# Mutations at the interface of a nanobody with a bacterial superoxide dismutase

The surface of bacterial superoxide dismutase covered by this nanobody was mostly helical: a hydrophobic patch of alanine, leucine, valine and methionine, bordered by polar side chains and two short loops. All structures and binding effects described here were predicted by computation, and none was measured. Residues are numbered sequentially along each chain, not by an antibody scheme.

Target sequence: MKKPAFLSILWVIAATGTLWAAMPRADAHCQIPCGIYDDPVRFTQLEEHIATIEKSMKQIIDLADEAEHANQLVRWVMNKEDHAGQFADIVTAYFLQQRIKPAAKDDDMYNDYIEHVTLCHKMLVTVMKAKQTTDLAHCETLRALVAEFRETYFHEH

Starting nanobody: QVKLEESGGGLVQAGGSLRLSCAASGRTSSISITGWFRQTPGKERELVAAIRSSGSGIHYADSVKGRFTISRDNAKSTVYLQMNSLKPEDTAVYYCAAFNVKAGSKYWGPGTQVTVSS

The two are predicted to dock like this:
Amino acid sequence: MKKPAFLSILWVIAATGTLWAAMPRADAHCQIPCGIYDDPVRFTQLEEHIATIEKSMKQIIDLADEAEHANQLVRWVMNKEDHAGQFADIVTAYFLQQRIKPAAKDDDMYNDYIEHVTLCHKMLVTVMKAKQTTDLAHCETLRALVAEFRETYFHEH
Amino acid sequence: QVKLEESGGGLVQAGGSLRLSCAASGRTSSISITGWFRQTPGKERELVAAIRSSGSGIHYADSVKGRFTISRDNAKSTVYLQMNSLKPEDTAVYYCAAFNVKAGSKYWGPGTQVTVSS
Repeated sequence: MKKPAFLSILWVIAATGTLWAAMPRADAHCQIPCGIYDDPVRFTQLEEHIATIEKSMKQIIDLADEAEHANQLVRWVMNKEDHAGQFADIVTAYFLQQRIKPAAKDDDMYNDYIEHVTLCHKMLVTVMKAKQTTDLAHCETLRALVAEFRETYFHEH
Repeated sequence: QVKLEESGGGLVQAGGSLRLSCAASGRTSSISITGWFRQTPGKERELVAAIRSSGSGIHYADSVKGRFTISRDNAKSTVYLQMNSLKPEDTAVYYCAAFNVKAGSKYWGPGTQVTVSS
């Protein structure tokens, strides 16, 4: 008894489609249609960058006086500055440029627009200070700013 | 507030030697570590060697151990990379970087090309 060709083709198509849906992609953002955004992912990324900046600061502080850790200290300094840069890029390129829409003074959304821009500016100034120091207080300030921005952002969106 | 200038790059035959210099100016007392990095097109910068300002705490990448020597002259605020037994694989732009560990910050030099011909 020969198996019908249509059953084999249908089974292969279903398996292939499932594999595509289940595969993680480094380039998943490249497949998102124009005008569709994933705002919660961006807030998760901001929080992860803060955690990595903070970890880097703690490692720099712990290792600073030890003679034999030059390689590790170099790596932690570069990691801190890299993640501070990535945080700033999300705030500018994603939120300020793409998601926060200008509002005229007579628009009902004007005060929310001003609040969002002000929070983004505070985040950028604070992350610049985190990039330039090992002061852990900047990470606490960044967490508070991100939490406030999340609250006001998702209240509107 | 720290400026770095590399020199000593160029074209050399395989098996030859070059000596790179990294002269620092400005707030050089804030420098805790000086490192040499290298980069080929399409790849990330690779740490080659690092030295603490005290002269201790030296590190080399495995690919250069026994061939490269990092050293410093504190009076001249200069760090050297002596590159011996050069291979074509050592062809890259070499960057000097100065690290202020207490501030957790760094400065880069503009880079110098090293080309090793076979």

Initially, the binder's Ile33, Phe37, Phe99, Val101 and Trp108 covered the hydrophobic patch, while its Leu47 and His59 met target Asn71. Arg52 in CDR2 hydrogen-bonded to the backbone around one target loop, and CDR3 ran alongside the other.

1. G57M+K102T was predicted to bind more weakly than the starting design. Gly57 in CDR2 had grazed target Ala67, Glu68 and Ala70, and Lys102 in CDR3 had hydrogen-bonded through its backbone to target Thr134. The variant could not be placed reliably, so its new contacts were unknown, and neither mutation could be singled out.

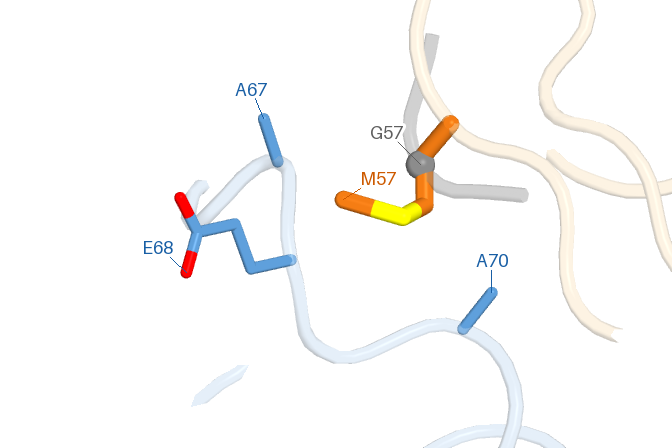
G57M beside target Ala67, Glu68 and Ala70, with the old side chain in gray, the new one in orange and target residues in blue. Here and below, any dashes link polar atoms that lie close in one sampled model; only those that persist from model to model count as bonds in the text.

2. F99P+S105T was predicted to bind far more weakly. Within CDR3, Phe99 had rested on target Val74, Val77 and Met78, whereas Ser105 had only skimmed the surface. No dependable pose emerged, but proline may have both uncovered the hydrophobic patch and distorted the base of the loop.

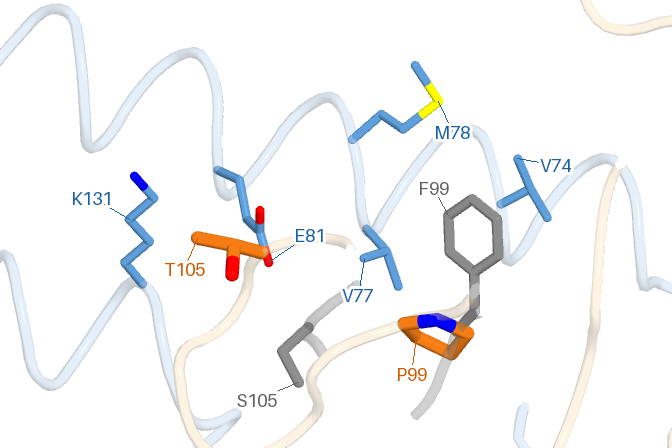
F99P+S105T laid onto the earlier pose, near target Val74, Val77, Met78 and Glu81.

3. With H59R+V101M, predicted binding was weaker. His59 in CDR2 had lain against target Asn71, and Val101 in CDR3 against target Ala64 and Leu73. Longer, more flexible side chains may have fitted these sites less well, although the new arrangement was too uncertain to tell.

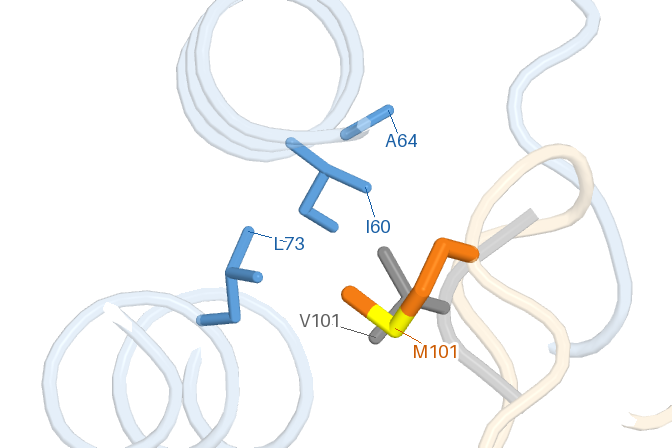
V101M with target Ile60, Ala64 and Leu73.

4. R52K+K102T was computed to bind more weakly. Binder Arg52 had hydrogen-bonded to the backbone of target Ala64, Glu66 and Ala67. Lysine kept the charge but lacked the broad guanidinium group suited to bridging carbonyls. That was only a possible cause, since the pose was unreliable and Lys102 had also changed.

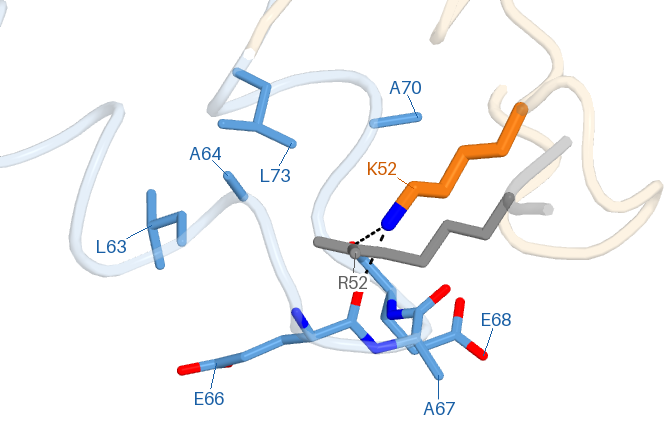
R52K near target Ala64, Glu66 and Ala67.

5. K102T+A103S also weakened predicted binding. Binder Lys102 and Ala103 had used their backbones to hydrogen-bond to target Thr134 and Thr133, respectively, and the fate of those bonds was unresolved. Every pairing with K102T had now lost ground, suggesting that a β-branched residue suited this stretch poorly, though it was not tested alone.

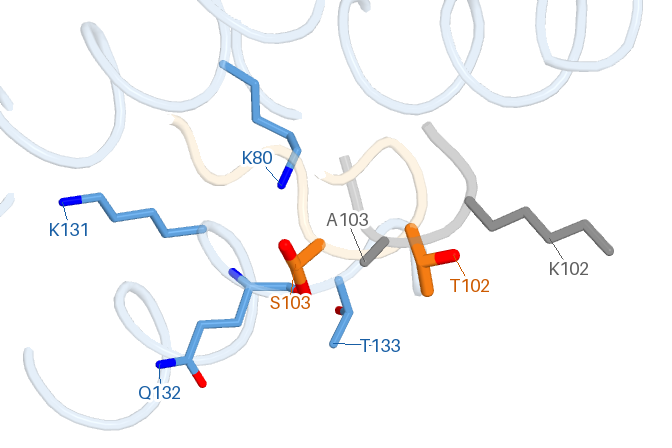
K102T+A103S beside target Lys131, Gln132 and Thr133.

6. The S105D+K106Y variant was expected to bind more weakly. Lys106 in CDR3 had contacted target Met78 and formed both a salt bridge and a backbone hydrogen bond with target Glu81. The new geometry was uncertain, but aspartate may have been repelled by Glu81, or tyrosine may have been too bulky.

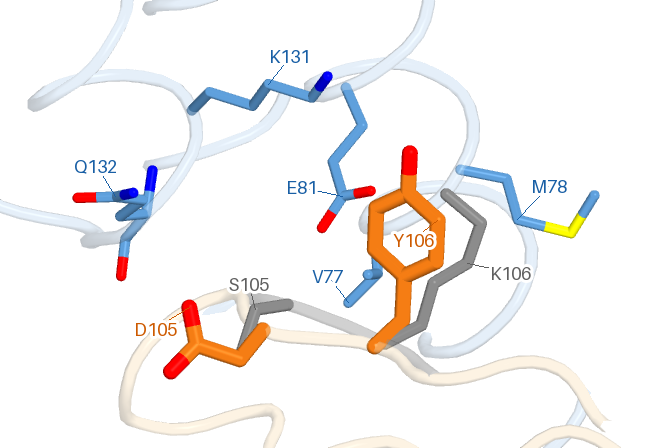
S105D+K106Y laid onto the earlier pose, near target Val77, Met78 and Glu81.

7. H59Y+F99V was predicted to bind more tightly and replaced the start as the best design so far. Binder Tyr59 kept the contact with target Asn71 and added a hydrogen bond to target Arg75, plausibly through the reach of its hydroxyl. The smaller Val99 retained target Val77 but gave up Val74 and Met78. The separate contributions of the mutations were unknown.

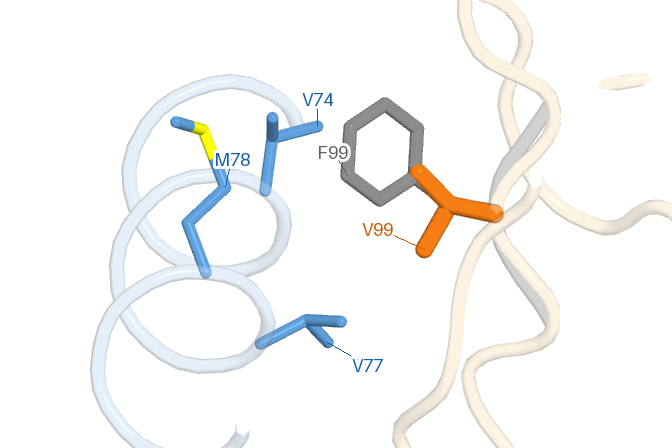
F99V facing target Val74, Val77 and Met78.

8. Adding K106S gave a design predicted to bind far more tightly, and it was carried forward. Lysine had lain against target Val77 and Met78 and formed a salt bridge with Glu81. Serine gave these up, kept the backbone hydrogen bond to Glu81 and added one from its side chain. Elsewhere, target Val74 gained contact with binder Val99 and lost it with binder Leu47. A short hydroxyl side chain may have secured the loop at less cost in flexibility than lysine.

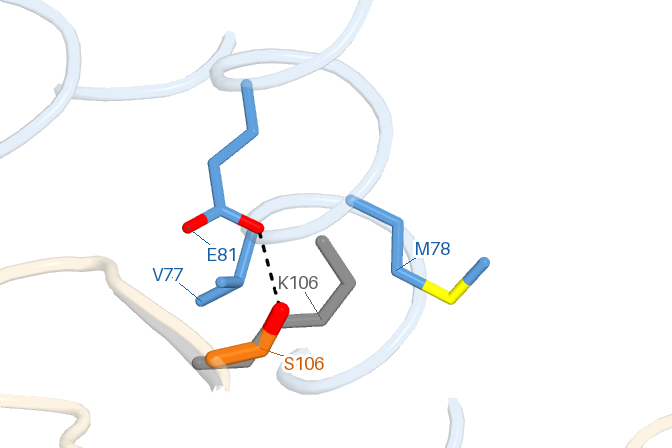
K106S beside target Val77, Met78 and Glu81.

9. R52E+S105A was predicted to bind much more weakly than the best design so far. Binder Arg52 had hydrogen-bonded to the backbone of target Ala64 and Glu66, whereas Glu52 merely brushed Ala67 and Ala70. Binder position 105 made only marginal contact before and after. The likelier cause was therefore the carboxylate, which cannot donate hydrogen bonds to carbonyls.

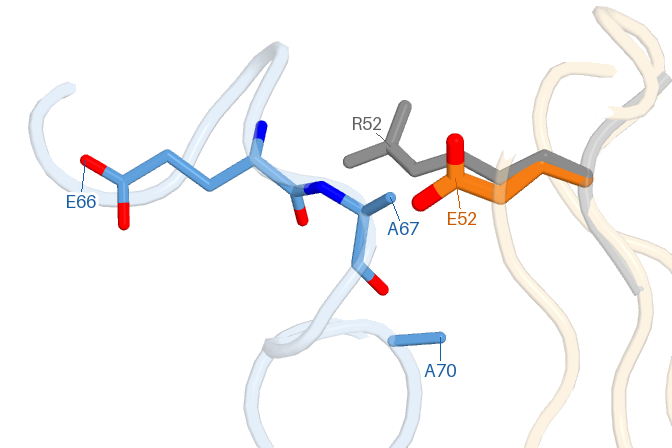
R52E near target Glu66, Ala67 and Ala70, with the old binder laid onto the new pose.

10. S30I+S105T tightened predicted binding, and both mutations were kept. Position 30 in CDR1 had no persistent target contact as either residue. Binder Ser105 had hardly reached target Val77, Glu81 and Lys131, but Thr105 settled against Gln132. Its added methyl group offered a plausible explanation, although an indirect effect of Ile30 remained possible.

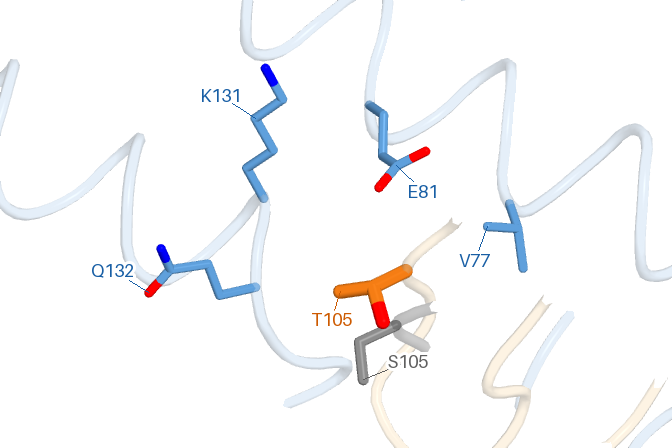
S105T among target Val77, Glu81, Lys131 and Gln132.

11. Y59Q+G104E was modelled as binding far more weakly. The binder lost the tyrosine that had engaged target Asn71 and Arg75, along with the CDR3 glycine whose backbone had hydrogen-bonded to target Lys80. No trustworthy pose was obtained, but glutamate may have lacked room, despite the positive charge nearby.

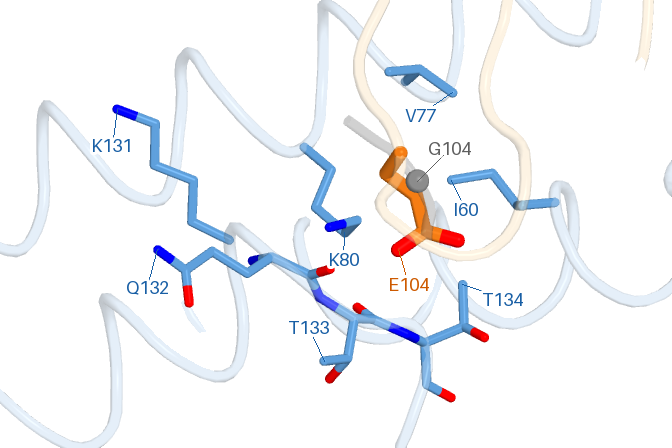
G104E near target Val77, Lys80 and Thr133.

12. K102Y left predicted binding about the same and was not adopted. Tyrosine preserved the backbone hydrogen bond to target Thr134, lay against target Ala64 and Asp65, and hydrogen-bonded to the latter. The extra contacts brought no evident benefit, and the lysine's charge appeared dispensable.

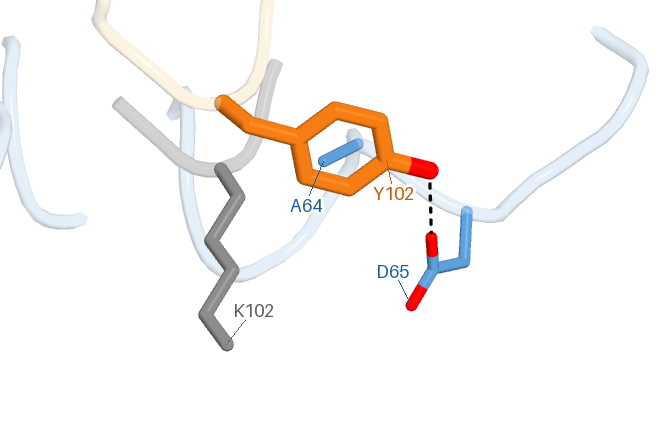
K102Y with target Ala64 and Asp65.

13. For R52I+G57E, the prediction was much weaker binding. Both new CDR2 side chains rested on target Ala67, which Gly57 had only grazed, but the arginine's hydrogen bonds to target Ala64 and Glu66 disappeared. Binder Val99 also lost target Val74. Packing apparently could not replace those bonds, although the added negative charge may have contributed.

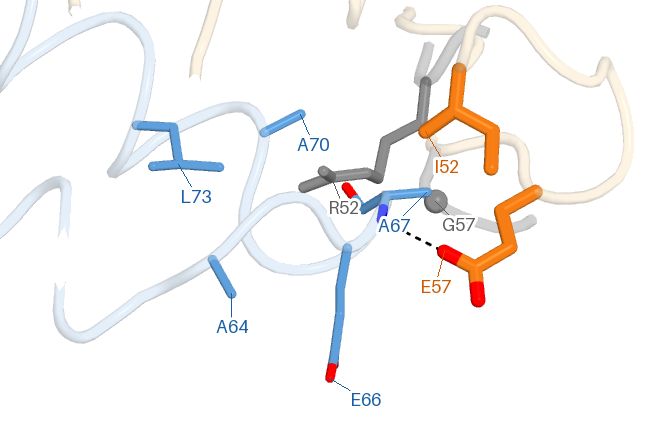
R52I+G57E near target Ala64, Glu66 and Ala67.

14. Y59H+S106P was predicted to bind far more weakly. Binder Tyr59 had hydrogen-bonded to target Arg75, and binder Ser106 had held target Glu81 through both backbone and side chain. Proline has neither an amide hydrogen nor a hydroxyl, so it probably broke that pairing, though the complex could not be modelled with confidence.

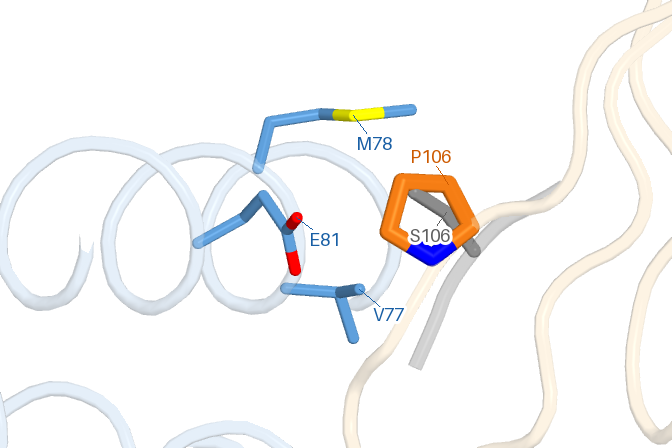
S106P beside target Val77, Met78 and Glu81.

15. Y59H+V99F was predicted to bind about as tightly as the best design so far, which was retained. Binder His59 kept target Asn71 but lost the bond to Arg75, while Phe99 added target Met78 to Val74 and Val77. This reversal of trial 7 suggested that the earlier gain depended on the surrounding sequence. It also pointed to proline as the main liability in trial 14.

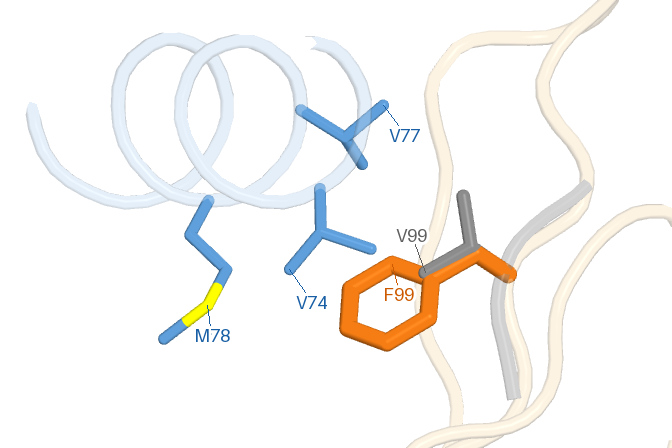
V99F facing target Val74, Val77 and Met78.

16. G104Y alone was computed to bind far more weakly. The glycine backbone had hydrogen-bonded to target Lys80, and the variant had no reliable placement. The ring may have been too large for the space between the target's helix and loop, or CDR3 may have needed a backbone conformation favored by glycine.

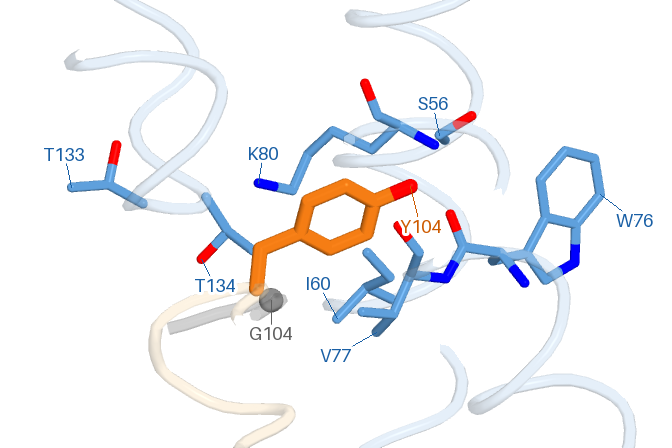
G104Y laid onto the earlier pose, among target Ile60, Trp76, Val77 and Lys80.

17. A103E+G104F was predicted to bind much more weakly. The original residues had made backbone hydrogen bonds to target Thr133 and Lys80, and the new contacts could not be established. The result fitted the other large replacements of binder Gly104, leaving the effect of Glu103 unresolved.

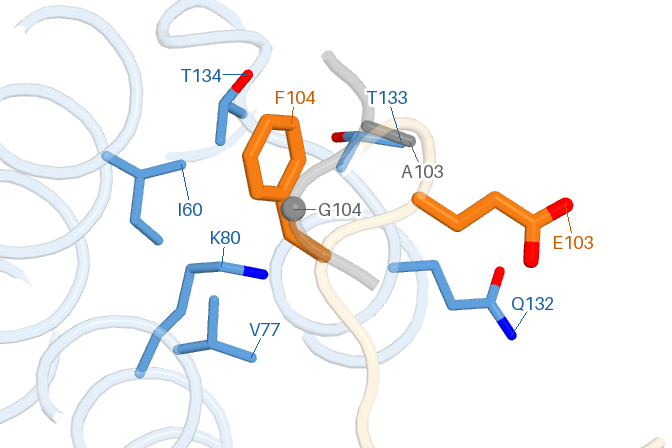
A103E+G104F near target Lys80, Gln132, Thr133 and Thr134.

The best design overall came from trial 10 and carried S30I+H59Y+F99V+S105T+K106S. It was predicted to bind far more tightly than the start, with a confidently modelled interface.

Final nanobody: QVKLEESGGGLVQAGGSLRLSCAASGRTSIISITGWFRQTPGKERELVAAIRSSGSGIYYADSVKGRFTISRDNAKSTVYLQMNSLKPEDTAVYYCAAVNVKAGTSYWGPGTQVTVSS

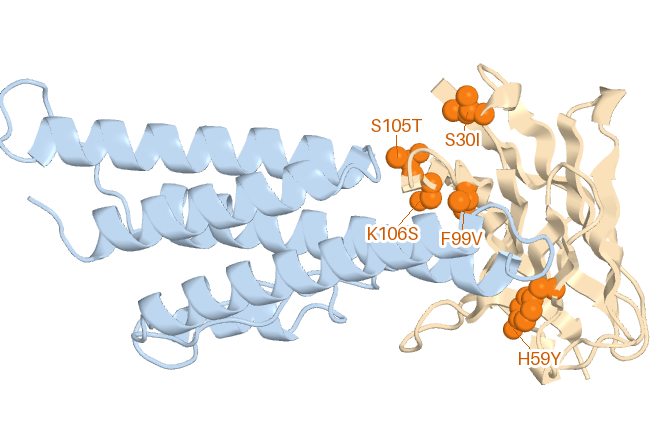
The final complex, with the target in pale blue, the binder in pale orange and side chains that differ from the start as orange spheres.

The predictions favored a hydrophobic center, with binder Ile33, Phe37, Val99, Val101 and Trp108 covering the patch around target Leu73, Val74, Val77 and Met78. At its edges, they favored arginine at binder position 52 to engage the backbone of target Ala64 and Glu66, and serine at 106 to hydrogen-bond to target Glu81, the only gain traced to a single mutation. The backbone of binder residues 102 to 104 held target Thr134, Thr133 and Lys80, with glycine preferred at 104 and either lysine or tyrosine accepted at 102. Binder Thr105 against target Gln132 appeared useful, while Tyr59 with Val99 and His59 with Phe99 ultimately served about equally well. The predictions argued against large side chains at binder position 104 and, on the less direct evidence of paired mutations, against replacing Arg52 or placing proline at 99 or 106 or threonine at 102.